Interviewer: A tyrosine sits on a helix of our target, among leucines, a valine and charged side chains, with a strand nearby. The protein is a type VII toxin-antitoxin system MntA family adenylyltransferase antitoxin from Clostridia, and the binder is a nanobody.

The target sequence is: YMMNNTEIIKVIHDIFTRDDIDACYIFGSFLTSRFTEQSDIDIAIVGNIELEDRLYIEGILEEKLNRSIDLVNIEELPKNIQLQIVSRNKKIIFKENENTDRYLYELDTWYKEDYPFWLKLQREMGYEVQ

The starting nanobody is: QVQLVESGGGLVQPGGSLRLSCAASGFNFRLYNMNWVRQPPGKGLEWVSDINLFDGSTTYVDSVEGRFTIIRDNDKKMVYLQMTSLKTEDTAVYYCAKDKVILGPESIDHEGQGTQVTVSS

Computed backbone of the complex, before any changes:
Amino acid sequence: YMMNNTEIIKVIHDIFTRDDIDACYIFGSFLTSRFTEQSDIDIAIVGNIELEDRLYIEGILEEKLNRSIDLVNIEELPKNIQLQIVSRNKKIIFKENENTDRYLYELDTWYKEDYPFWLKLQREMGYEVQ
Amino acid sequence: QVQLVESGGGLVQPGGSLRLSCAASGFNFRLYNMNWVRQPPGKGLEWVSDINLFDGSTTYVDSVEGRFTIIRDNDKKMVYLQMTSLKTEDTAVYYCAKDKVILGPESIDHEGQGTQVTVSS
Repeated sequence: YMMNNTEIIKVIHDIFTRDDIDACYIFGSFLTSRFTEQSDIDIAIVGNIELEDRLYIEGILEEKLNRSIDLVNIEELPKNIQLQIVSRNKKIIFKENENTDRYLYELDTWYKEDYPFWLKLQREMGYEVQ
Repeated sequence: QVQLVESGGGLVQPGGSLRLSCAASGFNFRLYNMNWVRQPPGKGLEWVSDINLFDGSTTYVDSVEGRFTIIRDNDKKMVYLQMTSLKTEDTAVYYCAKDKVILGPESIDHEGQGTQVTVSS
């Protein structure tokens, strides 16, 4: 038995409907043509969840969805990856509150003040930036 | 509170042009993608266009691509939709919306009353 995308979204929504989670984004191949039965589901959250609790949630999701789950706090990712996740905007939960306002403000500030220098550095090191 | 006030609609002939405006207040405007959506007579909401909060890149539904242009002005907290080569099937109430993509139980979210565009001979 394989869950369809709507069923996957509902499981994730129900698990992340909690007071200490302010936003939940899905990123990676989910909802693209590259998503298969063997694909991981990549989830980034805005919230303050301890590592132990995060690992517990991953375990529950892996059992319910029968596939690998990669659950991260979005702020632990490189800023350019955070920018991609927020720009593609595959969110399941988004509470308009102090925490999400602060997070988005800080990311926008990095984009305006630091991204041009980060981009210049990538090009000087010979990387193509997508 | 969040307010999105649309204006600039009207009655035009096929082939005509209009510019819609959306004035935003009550939220941190620059931190959201902005969208236009529309509701044709007797039909549901249809997404039309969005503009990215970070780099200003734009996307459009196929039926309007090449004819409509979404523009944002973060300083004035304004979103515009420049419409050209209008067709009768473009007749609808047009709404601006912040951040349309919420997966799960929520759908396209709009706050204002919209502005009527009528394309008729």

How are its mutants judged?

Designer: Every structure and outcome here comes from prediction, not measurement. Each mutant is built on and compared with the reference, the best design so far. Numbering runs sequentially along each chain, not by an antibody scheme.

Interviewer: Take F54D. The binder's Phe54 rests against that target tyrosine, Tyr111, along with Leu83, Val86, Leu107 and Asp108, and its backbone hydrogen-bonds to Tyr111. What happens?

Designer: Predicted binding is far weaker, and the mutant cannot be placed reliably. Aspartate probably leaves a greasy pocket unfilled while bringing negative charge close to the target's Asp108.

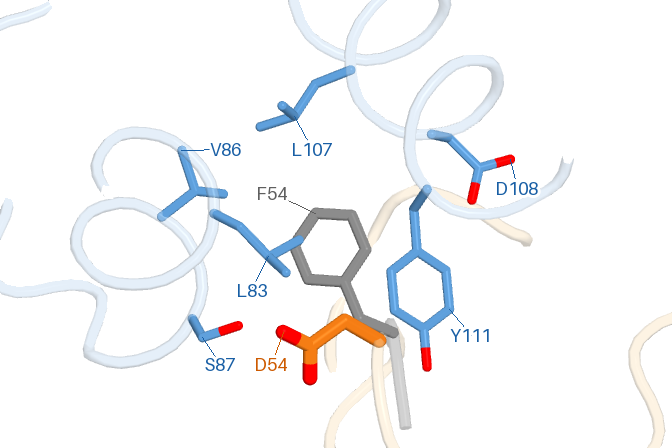
F54D on the reference pose, with the old side chain gray, the new one orange, and target residues including Leu83, Asp108 and Tyr111 blue. Only one of the repeated predictions is pictured each time, with dashes for its possible hydrogen bonds; the description keeps to bonds found in a majority of the models.

Interviewer: The binder's Val101 only grazes the target's Lys91. What about V101W?

Designer: Expected affinity stays about the same. Tryptophan lies along the target's Ile92, Ile93 and Phe94, and a few contacts form elsewhere, but the binder's Asn52 loses its hydrogen bond to target Ser87. Gains and losses may cancel, and valine stays.

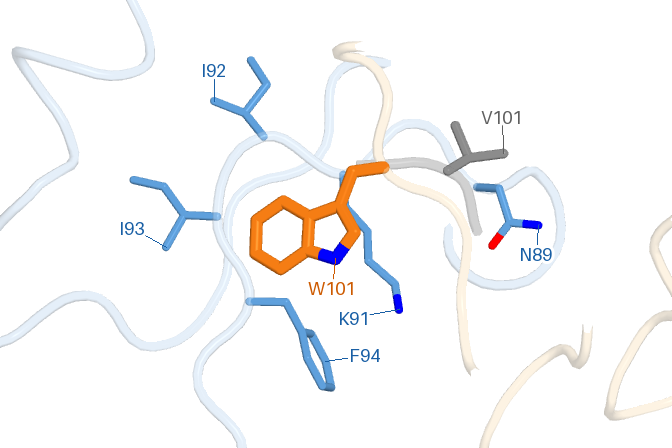
V101W beside the target's Lys91, Ile92, Ile93 and Phe94.

Interviewer: F54M+D99L+I102E changes the pocket phenylalanine and two other binder residues. Asp99 hydrogen-bonds to the target's Asn89 and forms a salt bridge with its Lys91, which Ile102 also touches. How does that fare?

Designer: The combination is predicted to weaken binding. No trustworthy pose emerges. Losing the ring or the salt bridge could matter, but the cost cannot be assigned to any one change.

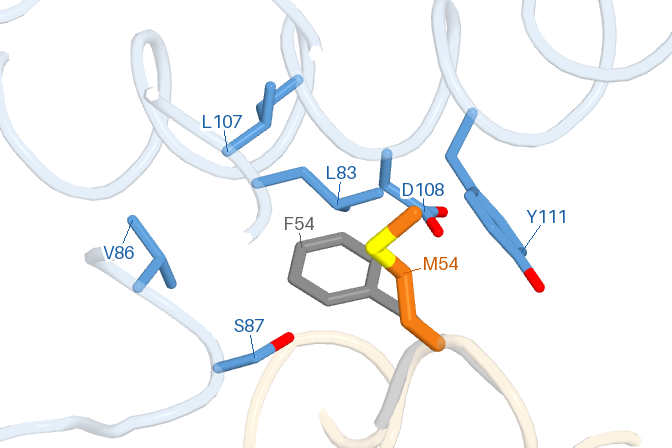
F54M laid onto the reference pose, among the target's Leu83, Val86, Leu107 and Tyr111.

Interviewer: And G104S, where the binder's glycine just brushes the target's Ile9?

Designer: Predicted binding is essentially unchanged. Serine finds no lasting partner, and a new backbone hydrogen bond between binder Ile102 and target Lys91 brings no evident benefit.

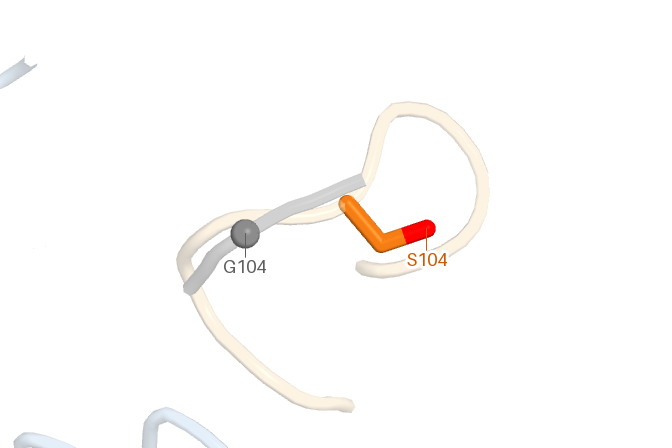
G104S with the old binder laid onto the new pose, and no target residue near enough to draw.

Interviewer: What if that glycine becomes something much larger, with G104F?

Designer: Again, expected affinity hardly moves. The ring meets the target's His13, but this position seems tolerant of both changes without profiting from either. Glycine remains.

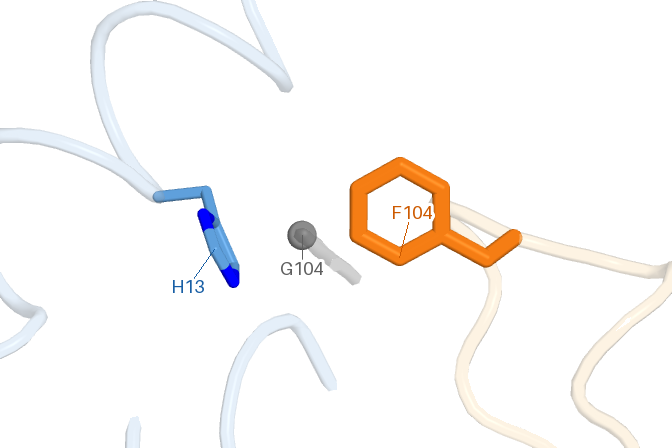
G104F near the target's His13, with the old binder laid onto the new pose.

Interviewer: F54K replaces the ring between the target's Leu83 and Tyr111 with a positive side chain, near its Asp108. What follows?

Designer: It is predicted to destabilize the complex, and there is no dependable pose to inspect. With both charges faring poorly, the pocket probably prefers a nonpolar occupant.

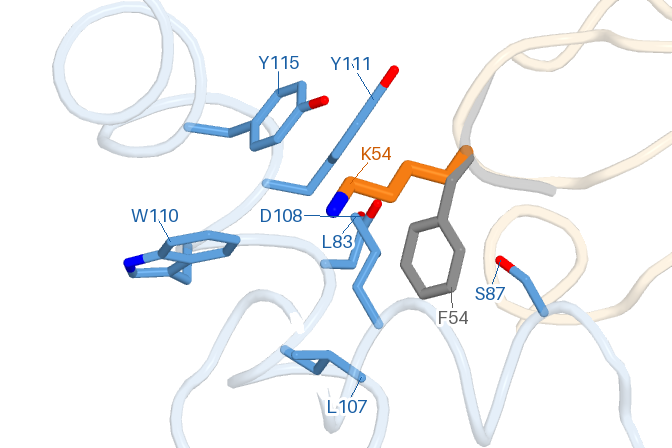
F54K on the reference pose, with the target's Leu83, Asp108, Trp110 and Tyr111.

Interviewer: D99E lengthens the binder's acid that bonds to the target's Asn89 and Lys91. Does that register?

Designer: Predicted binding is about level, so aspartate is kept. Glutamate only skims those two residues, and the contacts do not explain why that costs so little.

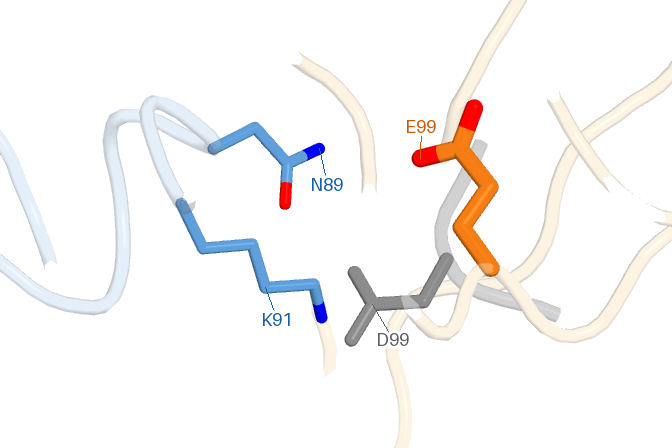
D99E next to the target's Asn89 and Lys91.

Interviewer: Consider N52S+I102Y+L103G. The binder's Asn52 hydrogen-bonds to target Ser87, and its Ile102 touches target Lys91. Its Leu103 lies against the target's Ile9, Leu31, Lys90 and Ile92, and pairs backbones with Lys91. What is the result?

Designer: This mutant is predicted to boost binding greatly, and it becomes the reference. The binder's Tyr102 takes over the contacts with target Ile9, Leu31 and Lys90, plus the backbone bond to Lys91. Gly103 pairs backbones with the target's Ile92, and Ser52 bonds to the backbone of target Ser87. The loop may fit the strand better in this shifted register, though none of the three changes can be credited alone.

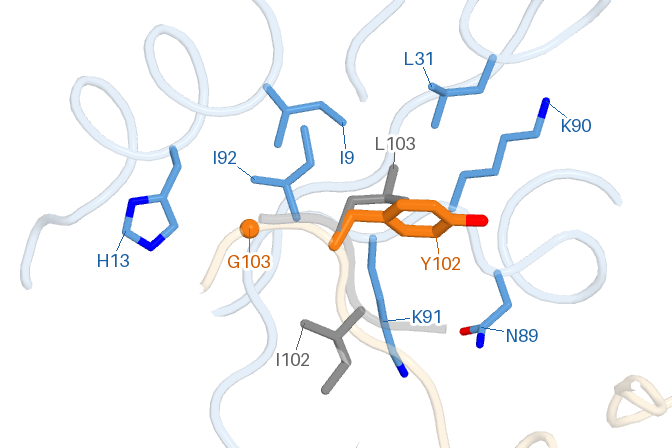
I102Y+L103G with the target's Ile9, His13, Leu31, Lys90, Lys91 and Ile92.

Interviewer: Y102H puts a smaller ring where that tyrosine meets the target's Ile9, Leu31 and Lys90. How does it compare?

Designer: It is expected to reduce affinity. Histidine keeps the target's Lys90 and the backbone bond to Lys91, but loses Ile9 and Leu31, which suggests that covering this hydrophobic pair matters.

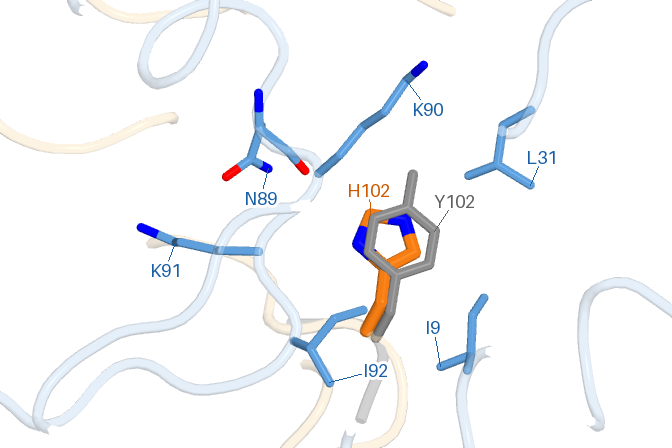
Y102H near the target's Ile9, Leu31, Lys90 and Lys91.

Interviewer: The binder's Arg30 forms a salt bridge with target Asp108, yet also lies against the like-charged Lys112. Which way does R30A go?

Designer: Predicted binding is much weaker. Alanine makes no stable contact, so the salt bridge and packing apparently outweigh any repulsion from the lysine.

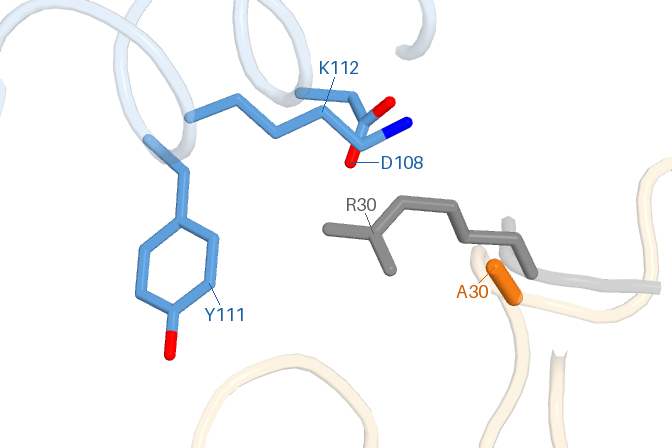
R30A opposite the target's Asp108, Tyr111 and Lys112.

Interviewer: Next door, the binder's own Leu31 touches the target's Leu104 and Asp108. What does L31N do?

Designer: It is predicted to diminish binding sharply. Asparagine still meets target Leu104 and hydrogen-bonds to Asp101, but the binder's Arg30 loses packing and its Phe54 loses the backbone bond to target Tyr111. New polar contacts seem a poor trade for a leucine that may seat its neighbors against the helix.

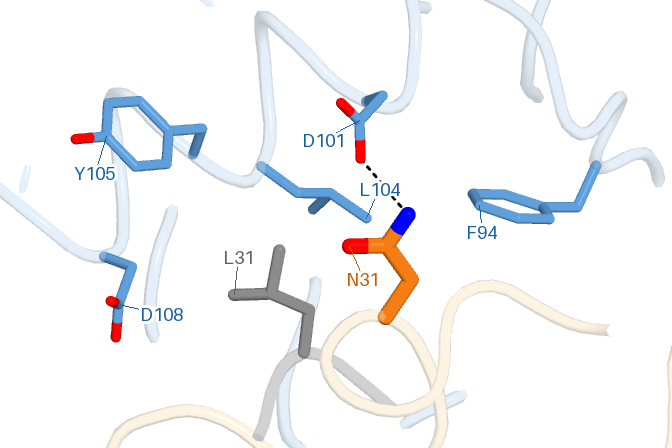
L31N with the target's Asp101, Leu104, Tyr105 and Asp108.

Interviewer: The binder's Asp55 makes only glancing contact with the target's Ser87 and Tyr111. What about D55L?

Designer: That is expected to enhance affinity, and it is carried forward. Leucine settles against the target's Leu83, Ser87 and Tyr115, while the backbone of binder Leu53 gains a hydrogen bond to Ser87. It probably extends the nonpolar patch around the binder's Phe54.

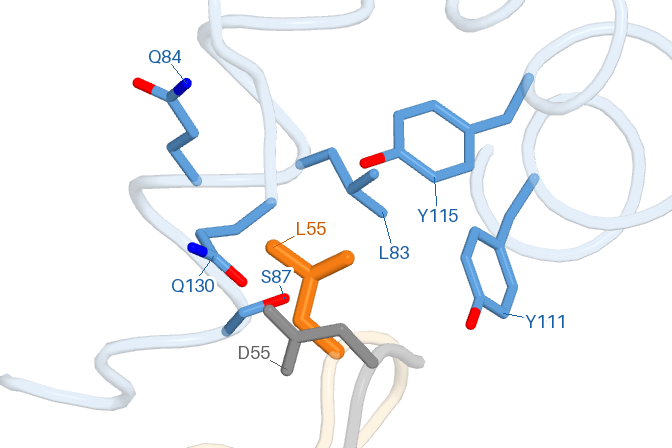
D55L among the target's Leu83, Gln84, Ser87, Tyr111 and Tyr115.

Interviewer: D99L makes the same swap at the binder's aspartate that pairs with target Lys91. How does it do alone?

Designer: Predicted binding is weaker. Leucine reaches the target's Phe94, but the salt bridge is gone. Since glutamate is tolerated in the starting design, negative charge may matter here more than exact geometry.

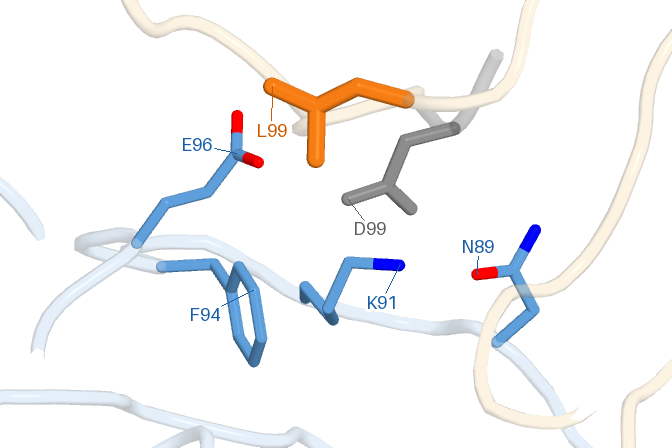
D99L beside the target's Asn89, Lys91, Phe94 and Glu96.

Interviewer: The binder's Tyr32 leans on the target's Phe94 and Glu96, hydrogen-bonding to the latter. And Y32R?

Designer: The change is predicted to destabilize the complex. Arginine still touches the target's Phe94 and forms salt bridges with Glu96 and Asp101, so the contacts offer no clear explanation. Perhaps those bridges do not repay the cost of ordering a flexible, charged side chain and stripping away its water.

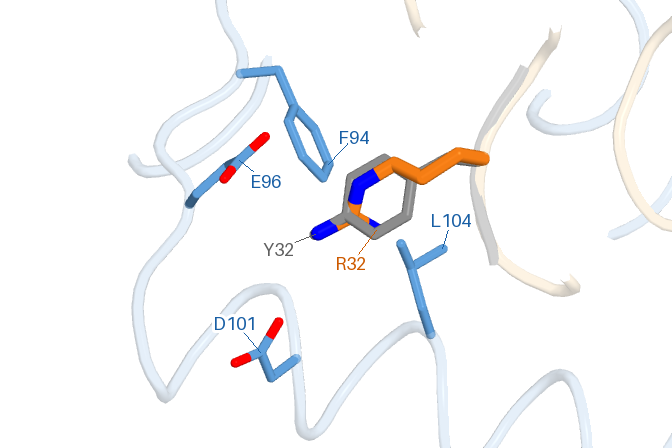
Y32R facing the target's Phe94, Glu96 and Asp101.

Interviewer: In the current reference, the binder's Val101 sits against the target's Lys91, Ile92 and Ile93. What does V101W do in this setting?

Designer: Here it is predicted to weaken binding. Tryptophan trades the target's Ile92 for Phe94, while binder Tyr32 loses Phe94 and binder Leu53 loses target Asn89. A change that is neutral where valine hardly touches may crowd its neighbors once the loop fits closely.

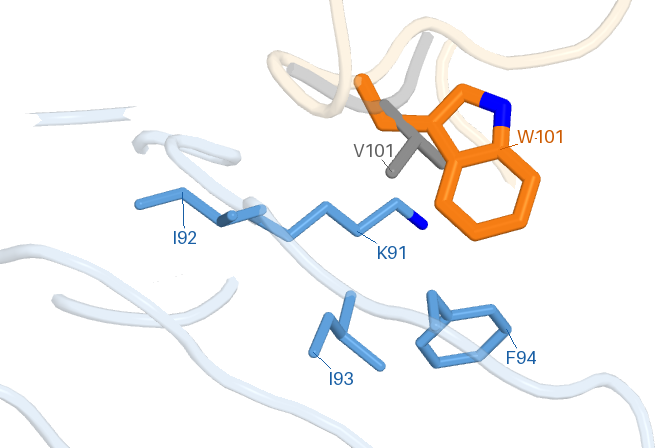
V101W along the target's Lys91, Ile92, Ile93 and Phe94.

Interviewer: F54V keeps a hydrophobic residue where phenylalanine contacts the target's Leu83, Val86, Leu107, Asp108 and Tyr111. What is the prediction?

Designer: It is expected to reduce affinity substantially. Valine no longer reaches the target's Val86 or Leu107, and the binder's Ser52 loses its bond to target Ser87. Taken with the other mutants here, this suggests that the pocket needs bulk as well as hydrophobicity.

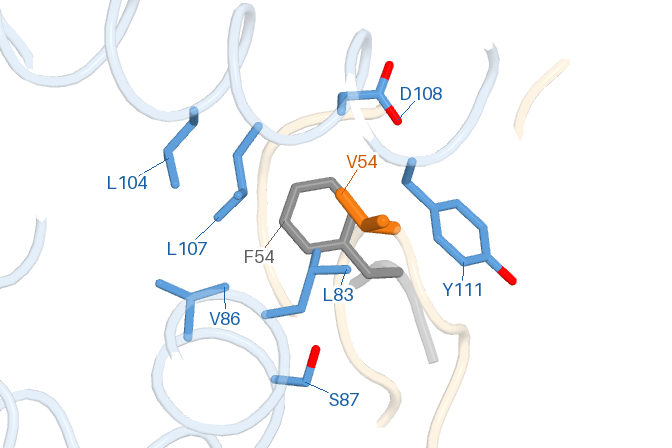
F54V amid the target's Leu83, Val86, Leu107, Asp108 and Tyr111.

Interviewer: S52N+L55D+V101A restores two starting residues and trims a valine. The serine bonds to the backbone of target Ser87, the leucine touches target Leu83, Ser87 and Tyr115, and the valine lies along target Lys91 to Ile93. How does it fare?

Designer: Predicted binding is far weaker, with no reliable pose to read. Aspartate at binder position 55 probably contributes, since it ranks below leucine as a single change, but each change's share is unknown.

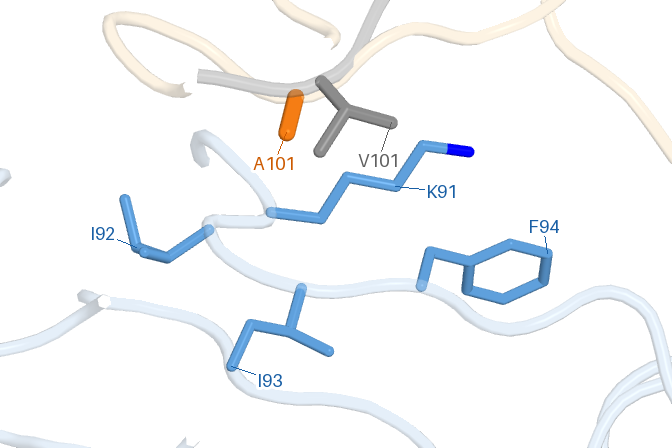
V101A by the target's Lys91, Ile92, Ile93 and Phe94.

Interviewer: The binder's Asn33 rests against the target's Asn89. What comes of N33A?

Designer: It is predicted to strengthen binding, so this mutant becomes the reference. Alanine keeps that contact, and the backbone bond between binder Gly103 and target Ile92, absent from the preceding reference, reappears. A smaller side chain may let the surfaces settle together, although the link is indirect.

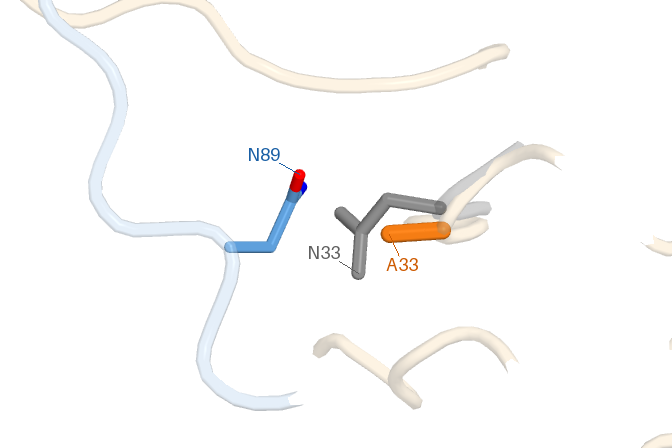
N33A next to the target's Asn89.

Interviewer: Which design ranks highest overall?

Designer: The one carrying N33A+N52S+D55L+I102Y+L103G. Its predicted binding is far stronger than the starting nanobody's, and its interface is modelled with confidence.

Its sequence is: QVQLVESGGGLVQPGGSLRLSCAASGFNFRLYAMNWVRQPPGKGLEWVSDISLFLGSTTYVDSVEGRFTIIRDNDKKMVYLQMTSLKTEDTAVYYCAKDKVYGGPESIDHEGQGTQVTVSS

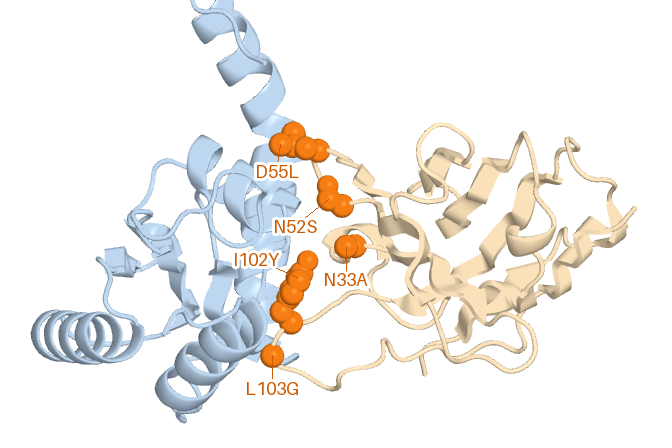
The whole final complex, with the target pale blue, the binder pale orange, and side chains that differ from the start as orange spheres.

Interviewer: So what does this target want from a binder?

Designer: On the helical side, the predictions favor a large hydrophobic ring at binder position 54, filling the pocket formed by the target's Leu83, Val86, Leu107 and Tyr111. They favor leucines at binder positions 31 and 55 to flank it, and arginine at 30 to pair with target Asp108.

Around the strand, they favor the binder's Tyr32 against target Phe94 and Glu96, a small alanine at 33, an acid at 99 near target Lys91, and a compact valine at 101. The binder's Ser52, Tyr102 and Gly103 are favored as a set, bonding to the target's backbone while the tyrosine covers its Ile9 and Leu31. Binder position 104 appears permissive.

The predictions argue against a charged or small residue at binder position 54, polar replacements for the flanking leucines, and removing the charge at 30 or 99. They also disfavor histidine at 102, arginine at 32 and, in a closely fitted loop, tryptophan at 101, even though the last two make new contacts of their own.